A two-helix minibinder for a glutamine amidotransferase domain

A tryptophan on a helix, offering its broad indole ring to a partner, was the landmark of this site. The target was the type-1 glutamine amidotransferase domain of the multifunctional tryptophan biosynthesis protein from Penicillium chrysogenum, and the binder had 64 residues. Every structure and effect described here was computed by prediction, and none was measured.

Target sequence: NVILIDNYDSFTWNIYQYLVLEGATVTVYRNDEVTVEDLVAKKPTQLVISPGPGHPDTDAGISNAVIKHFSGKVPIFGVCMGQQCMITSFGGKVDVTGEILHGKTSELKHDSKGVYQGLPTSLEVTRYHSLAGTHSTIPDCLEVTSRVELGDASGKNIIMGVRHKEFAVEGVQFHPESILTQYGRKMFRNFLELTAGTWDN

Starting binder: QSEEERRAKIRRIRREVDEDLATNRALLQAFAANGEMSEKDAEEYFAQYRADMEEMFRNWAASQ

Predicted structure:
Amino acid sequence: NVILIDNYDSFTWNIYQYLVLEGATVTVYRNDEVTVEDLVAKKPTQLVISPGPGHPDTDAGISNAVIKHFSGKVPIFGVCMGQQCMITSFGGKVDVTGEILHGKTSELKHDSKGVYQGLPTSLEVTRYHSLAGTHSTIPDCLEVTSRVELGDASGKNIIMGVRHKEFAVEGVQFHPESILTQYGRKMFRNFLELTAGTWDN
Amino acid sequence: QSEEERRAKIRRIRREVDEDLATNRALLQAFAANGEMSEKDAEEYFAQYRADMEEMFRNWAASQ
């Protein structure tokens, strides 16, 4: 019983498809058409927060309250703005990256844990964003799990994923639901194998 | 990669995008037919998705 929160994003339905293909029963609610109390009554086994336009602080509807209430209780996976909501919900900042990417691929470096378990140490992912988490503001309770290098001599990188150190809360900035992302369905499969709200079970 | 390999990759991805668009449209149409979504909402989701996917393909192909 997976609940997918739709932040009015065109890619939500590809996330839906990948979740169903990996064996989930999925119910979709728009971020302004349901309350946290309604969701509690539905007794979800996992929650997924979709991409969406705008900024996580102002344009994510119920998504922030969902993260606040359900963290520690059920697994939560956030995609793009969904990941950004996680960063800001735990006290981090999201800001412009200096790039506007509309569907280009980048080489991802990741920590081989969580959604990345069992995947090659480098893989191509689809990026469609102008905002990302700011390294200096990531709170102690989150760890950065994946990055993309900017490809210049600066050594700078863009945060592509975060994971809460205690709660089964994980997010990615890239689009695992895109056909151009390598192993995107496996990332959803890895997430769906989580059944508890904390990593220690 | 050779020019032949590049062109073949672009044609393969073009086909995958077309199949993905058809699947997305069918899913949204089914939701509308079942009353789970309005016909207007289904049309708007698909139109935005198609625009985004075509932009993605153009940008990706140009970078190959």
């Amino acid at each position: 019983n997976v609940i997918l929160i739709d932040n009015y994003d065109s890619f939500t339905w590809n996330i839906y498809q990948y979740l169903v293909l990996e064996g989930a029963t999925v119910t979709v609610y728009r971020n302004d058409e349901v309350t946290v109390e309604d969701l509690v009554a539905k007794k979800p086994t996992q929650l997924v927060i979709s991409p969406g336009p705008g900024h996580p602080d102002t344009d994510a509807g119920i998504s922030n309250a969902v993260i606040k209430h359900f963290s520690g209780k059920v697994p939560i996976f956030g995609v793009c703005m969904g990941q950004q909501c996680m960063i800001t919900s735990f006290g981090g900042k999201v800001d412009v990256t200096g790039e506007i990417l509309h569907g280009k691929t980048s080489e991802l470096k990741h920590d081989s844990k969580g959604v990345y378990q069992g995947l090659p140490t480098s893989l191509e992912v689809t990026r469609y964003h102008s905002l990302a988490g700011t390294h200096s503001t990531i709170p102690d309770c989150l760890e950065v799990t994946s990055r993309v290098e900017l490809g210049d001599a600066s050594g700078k990188n863009i945060i592509m994923g975060v994971r809460h150190k205690e709660f089964a809360v994980e997010g990615v900035q890239f689009h695992p639901e895109s056909i151009l992302t390598q192993y995107g369905r496996k990332m959803f499969r890895n997430f769906l194998e989580l059944t508890a709200g904390t990593w220690d079970n | 990669q050779s020019e032949e390999e590049r062109r073949a990759k672009i044609r393969r991805i073009r086909r995958e995008v077309d199949e993905d668009l058809a699947t997305n449209r069918a899913l949204l149409q089914a939701f509308a037919a079942n009353g789970e979504m309005s016909e207007k909402d289904a049309e708007e989701y698909f139109a935005q998705y198609r625009a985004d996917m075509e932009e993605m393909f153009r940008n990706w192909a140009a970078s190959q």

In the starting model, binder residues Leu27, Leu28, Phe31, Met37 and Tyr45 gathered around that tryptophan, Trp13. The binder's first helix also reached target Ile179 and Leu180, while its second ran from target Arg30 past Ser10 and Phe11 to His102 and Tyr128. Each design was built on, and compared with, the best one so far, called the template.

With L28Y, the binder was predicted to bind less strongly. Like the leucine, the tyrosine lay against target Trp13. Binder Asn24 gained a hydrogen bond to target Asn14, but binder Tyr45 lost its contact with Trp13, suggesting that the larger ring disturbed the fit around the indole. Leucine stayed.

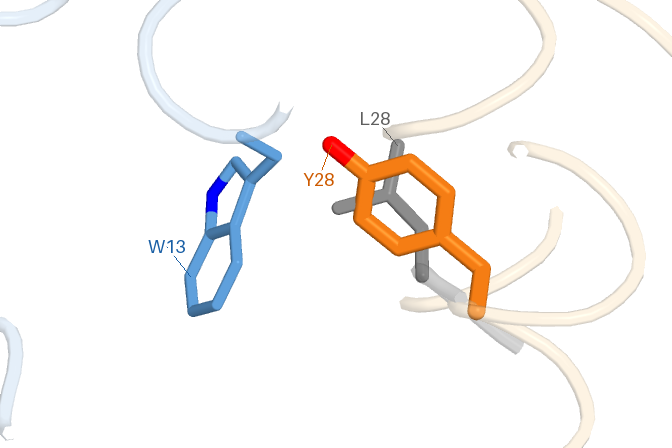
L28Y beside target Trp13, with the old side chain in gray, the new one in orange and the target in blue. Only one of the repeated predictions is pictured each time, with dashes for its possible hydrogen bonds; a bond that most other predictions lack is treated as absent in the text.

E16R/T23S helped predicted binding. On the first helix, Glu16 had only grazed target Ile179, whereas arginine settled against it, plausibly using its long aliphatic stem. Ser23 formed a hydrogen bond to target Gln17, which threonine had merely brushed. Neither change was tried alone, so the credit could not be divided. Both entered the template.

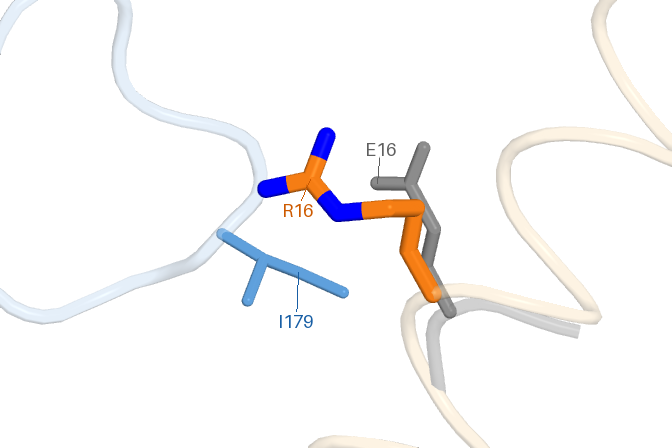
E16R beside target Ile179.

The I13V/M53Y variant lost predicted affinity and was set aside. Valine still met target Leu180, and tyrosine, like methionine, met target Phe11 and Ile179. However, binder Val17 and Asp20 came away from Ile179, and binder Ser23 lost its bond to target Gln17. A bulky ring at 53 may have displaced the first helix, although the valine could also have contributed.

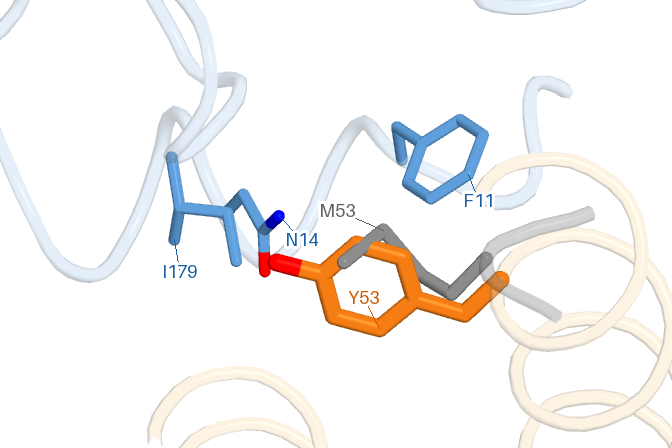
M53Y among target Phe11, Asn14 and Ile179.

For Y45F/Q48R, the computed consequence for complex formation was a large loss. In the template, Tyr45 hydrogen-bonded to target Asp6 and Arg30, and Gln48 rested on target Ser10. The variant could not be placed reliably, so its contacts were unknown. Removing the hydroxyl and adding a positive charge nearby were both possible causes, and neither change was kept.

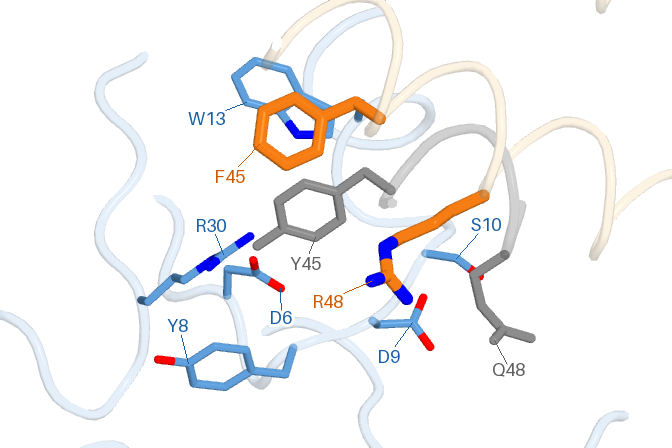
Y45F/Q48R with target Asp6, Ser10, Trp13, Arg30 and their neighbors.

When the binder carried F31W, it was expected to bind far less strongly. Phe31 had fitted against target Trp13 and Tyr16, but with tryptophan no dependable arrangement of the complex emerged. The fused rings may have been too large for this spot. The template retained phenylalanine.

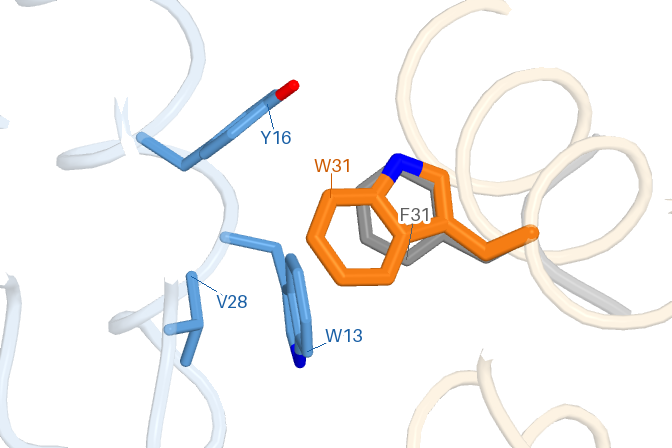
F31W with target Trp13, Tyr16 and Val28.

M53L was neutral for predicted binding. Methionine had reached target Phe11 and Ile179, while the shorter, branched leucine made no consistent contact with the target. Those contacts therefore seemed dispensable here, though with nothing gained, methionine remained.

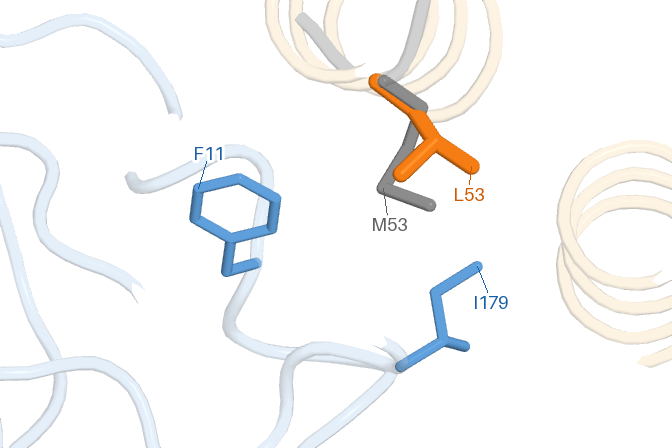
M53L with target Phe11 and Ile179.

The N24L variant lost a great deal of predicted affinity and was dropped. Asn24 had made only glancing contact with target Trp13, Asn14 and Gln17, yet leucine left the binder without a trustworthy placement. The light contacts did not explain so large an effect. Possibly a nonpolar group was poorly tolerated beside the target's amides, which need hydrogen-bond partners when covered.

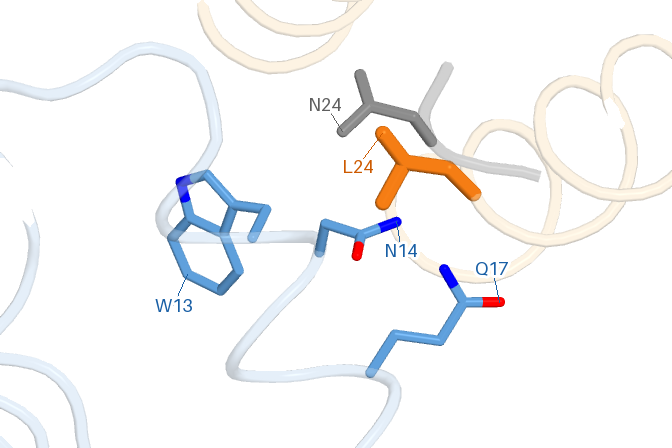
N24L facing target Trp13, Asn14 and Gln17.

The modelled effect of Y45H on complex formation was a large loss. Histidine barely reached target Trp13 and Arg30 and did not reproduce tyrosine's hydrogen bonds to Asp6 and Arg30. The salt bridge from binder Asp41 to Arg30 also disappeared, as did the contacts of binder Ile13 with target Leu180 and binder Gln48 with target Ser10. The shorter ring apparently could not span the gap, and tyrosine stayed.

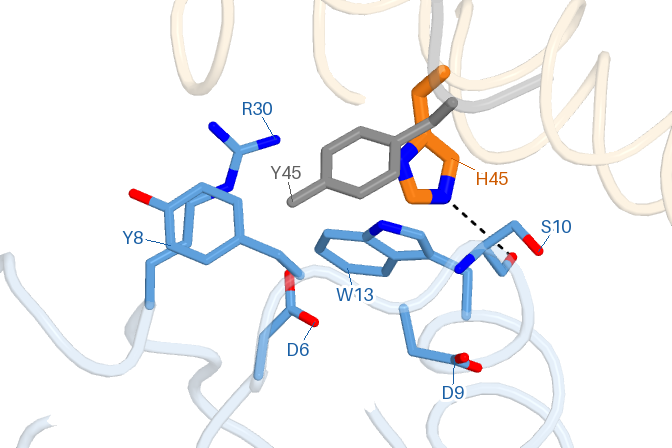
Y45H with target Asp6, Ser10, Trp13, Arg30 and nearby residues.

Changed by I13T, the binder was predicted to bind more strongly. Isoleucine had leaned on target Leu180, whereas threonine only skimmed it, and binder Met56 gained contact with target Phe11. A smaller, more polar residue may have let the helices settle differently, but the contacts gave no firm explanation. Thr13 joined the template.

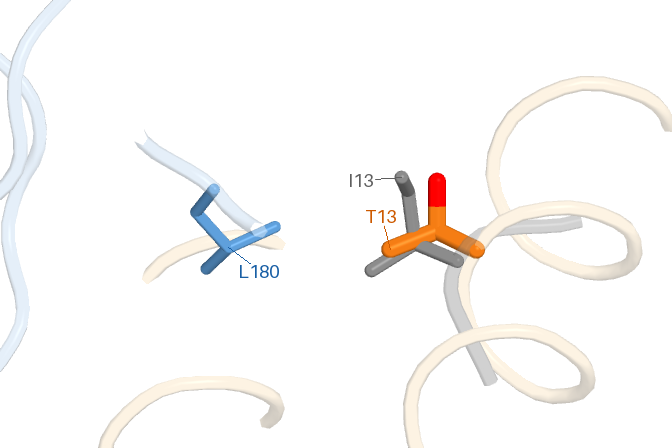
I13T beside target Leu180.

Y49H helped binding in the prediction. Histidine preserved tyrosine's contacts with target Ser10 and Phe11, but exchanged a hydrogen bond to target Asn14 for one to the Ser10 backbone. Binder Asn24 now bonded to Asn14, while binder Tyr45 lost contact with target Asp9 and binder Met56 with Phe11. The compact ring seemed to allow a better arrangement of polar partners, and His49 was carried forward.

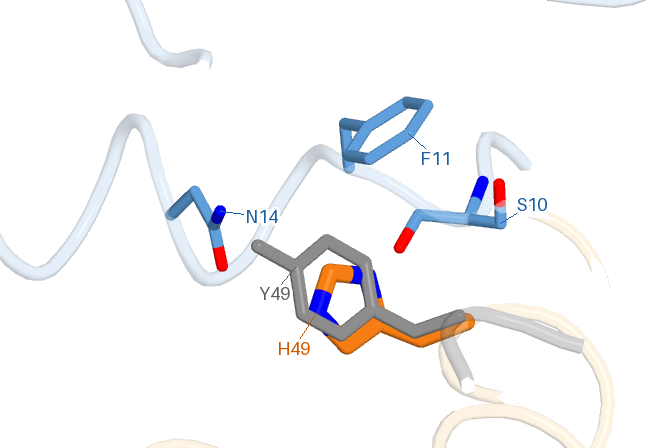
Y49H with target Ser10, Phe11 and Asn14.

The E44D variant kept roughly the template's predicted affinity. Neither acid made a lasting contact with the target from this position on the second helix, so shortening the side chain while preserving its charge probably had little to disturb. Glu44 remained.

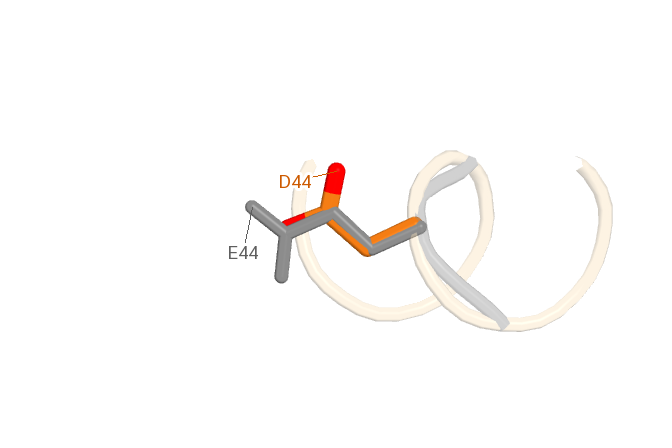
E44D, with no target residue near enough to draw.

A47S made no appreciable difference to computed complex formation. Alanine had no steady partner on the target, and serine's added hydroxyl found none either. The template was unchanged.

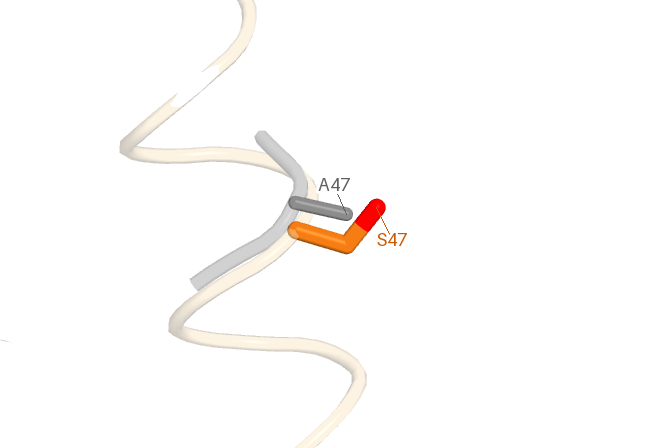
A47S, with no target residue within drawing range.

With F31L, the binder was expected to bind about as strongly as before. Leucine held on to target Trp13 but not Tyr16. Binder Asp52 moved against target Ser10 and lost its hydrogen bond to target Tyr128, binder Asp41 lost its salt bridge to target Arg30, and binder Met53 left target Ile179. Set beside F31W, this suggested that position 31 tolerated a smaller hydrophobic group more readily than a larger one. Phe31 was retained.

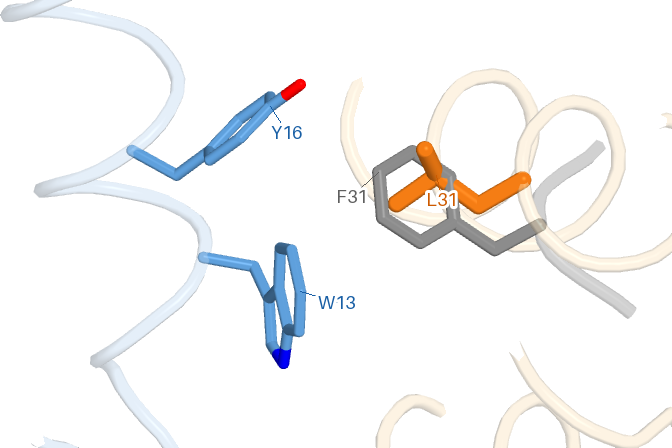
F31L with target Trp13 and Tyr16.

The combination F31L/E44D was neutral for modelled binding. Leu31 again touched only target Trp13, Asp44 found no partner, and the shifts elsewhere repeated those of F31L alone. The two changes showed no sign of cooperating, and neither was adopted.

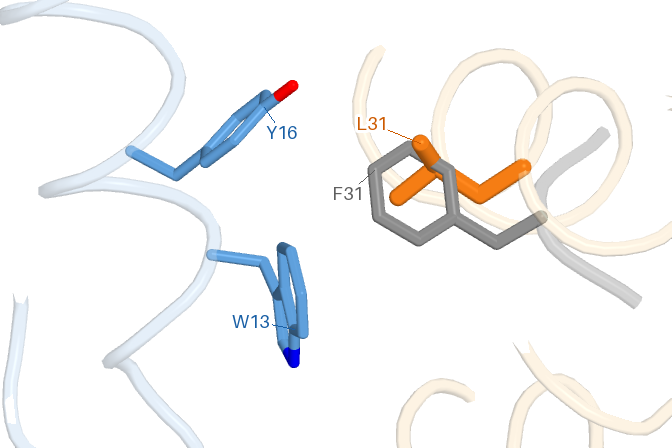
F31L from the paired design, with target Trp13 and Tyr16.

The Y45F variant lost predicted affinity. Phenylalanine still lay against target Arg30, but it could not make tyrosine's hydrogen bonds and no longer sat against target Asp6 or Trp13. The links from binder Asp41, Asp52 and Met53 that had lapsed with F31L lapsed here too. Since F31L had been neutral, the cost more likely came from the missing hydroxyl and the fit it supported. Tyr45 stayed.

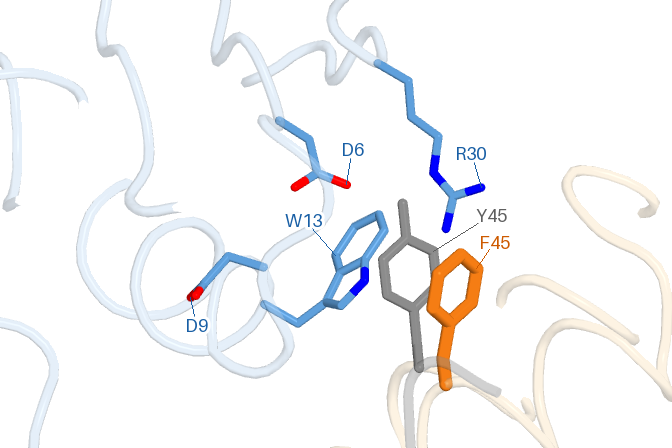
Y45F with target Asp6, Asp9, Trp13 and Arg30.

For Q48G, the predicted consequence was essentially no difference in complex formation. Removing the side chain left only a faint contact with target Ser10, while binder His49 gained a hydrogen bond to target Asn14. Either that bond compensated or glutamine had contributed little. The template kept Gln48.

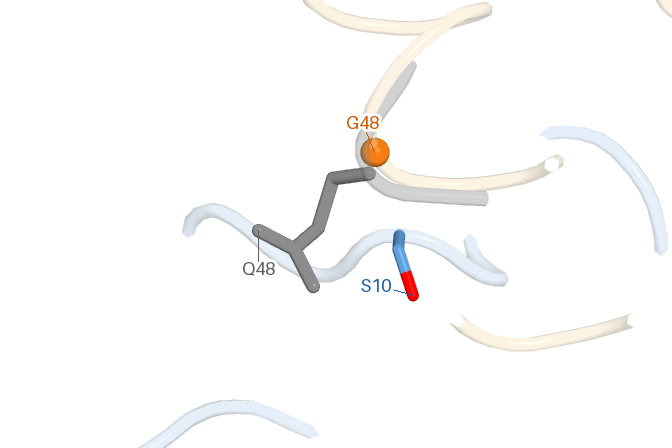
Q48G beside target Ser10.

Given E55L, the binder was predicted to bind about as strongly as the template. Leucine stayed against target His102 but gave up glutamate's hydrogen bonds to His102 and Tyr128. Such bonds can be worth little when water competes for the same groups, which may have applied here. The change was not kept.

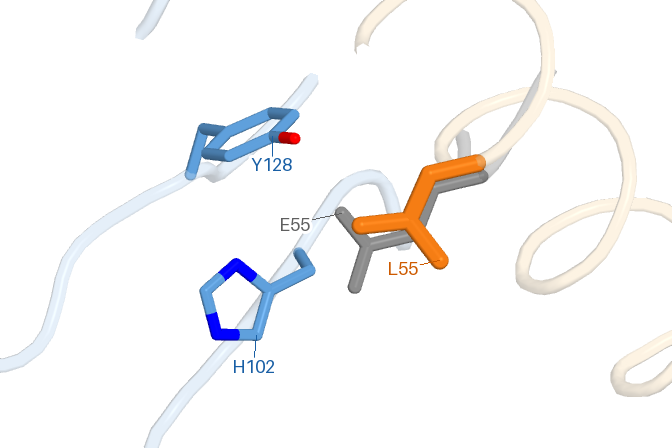
E55L with target His102 and Tyr128.

The best design overall was E16R/T23S/I13T/Y49H, predicted to bind far better than the starting binder and with a confidently modelled interface. In that model, binder Arg16 also hydrogen-bonded to the backbone of target Ile179, and binder Asp20 joined Asn24 in bonding to target Asn14.

Final binder: QSEEERRAKIRRTRRRVDEDLASNRALLQAFAANGEMSEKDAEEYFAQHRADMEEMFRNWAASQ

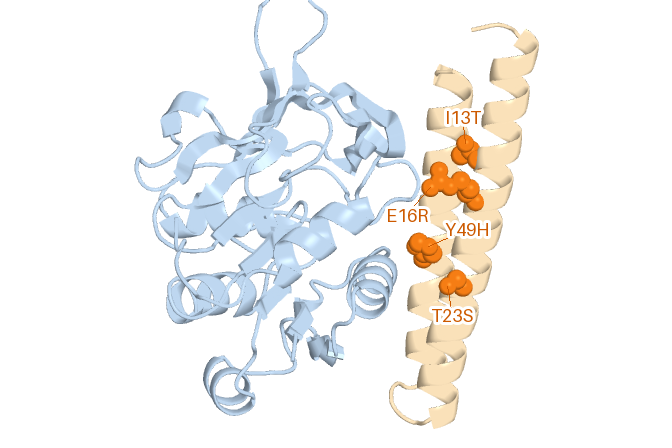
The whole final complex, with the target in pale blue, the binder in pale orange and the side chains that differ from the start as orange spheres.

Taken together, the predictions favored a close-fitting hydrophobic cradle for target Trp13, supplied by binder Leu27, Leu28, Met37 and either phenylalanine or leucine at 31. Beside it they favored tyrosine at binder position 45, with a ring to meet Trp13 and a hydroxyl to reach target Asp6 and Arg30. Around target Ser10, Asn14 and Gln17, they favored compact polar binder residues: asparagine at 24, histidine at 49 and serine at 23, the last tested only together with Arg16. Near target Ile179 and Leu180, the preferred binder combined that arginine with nonpolar Val17, Met56 and Trp60, which were never varied, and did better with threonine than isoleucine at 13.

Binder positions 44, 47, 48 and 55 tolerated the single changes tried, as did 53 with leucine. What the predictions disfavored was larger aromatic rings at 28 and 31, and possibly at 53, leucine in place of the amide at 24, and phenylalanine or histidine in place of tyrosine at 45.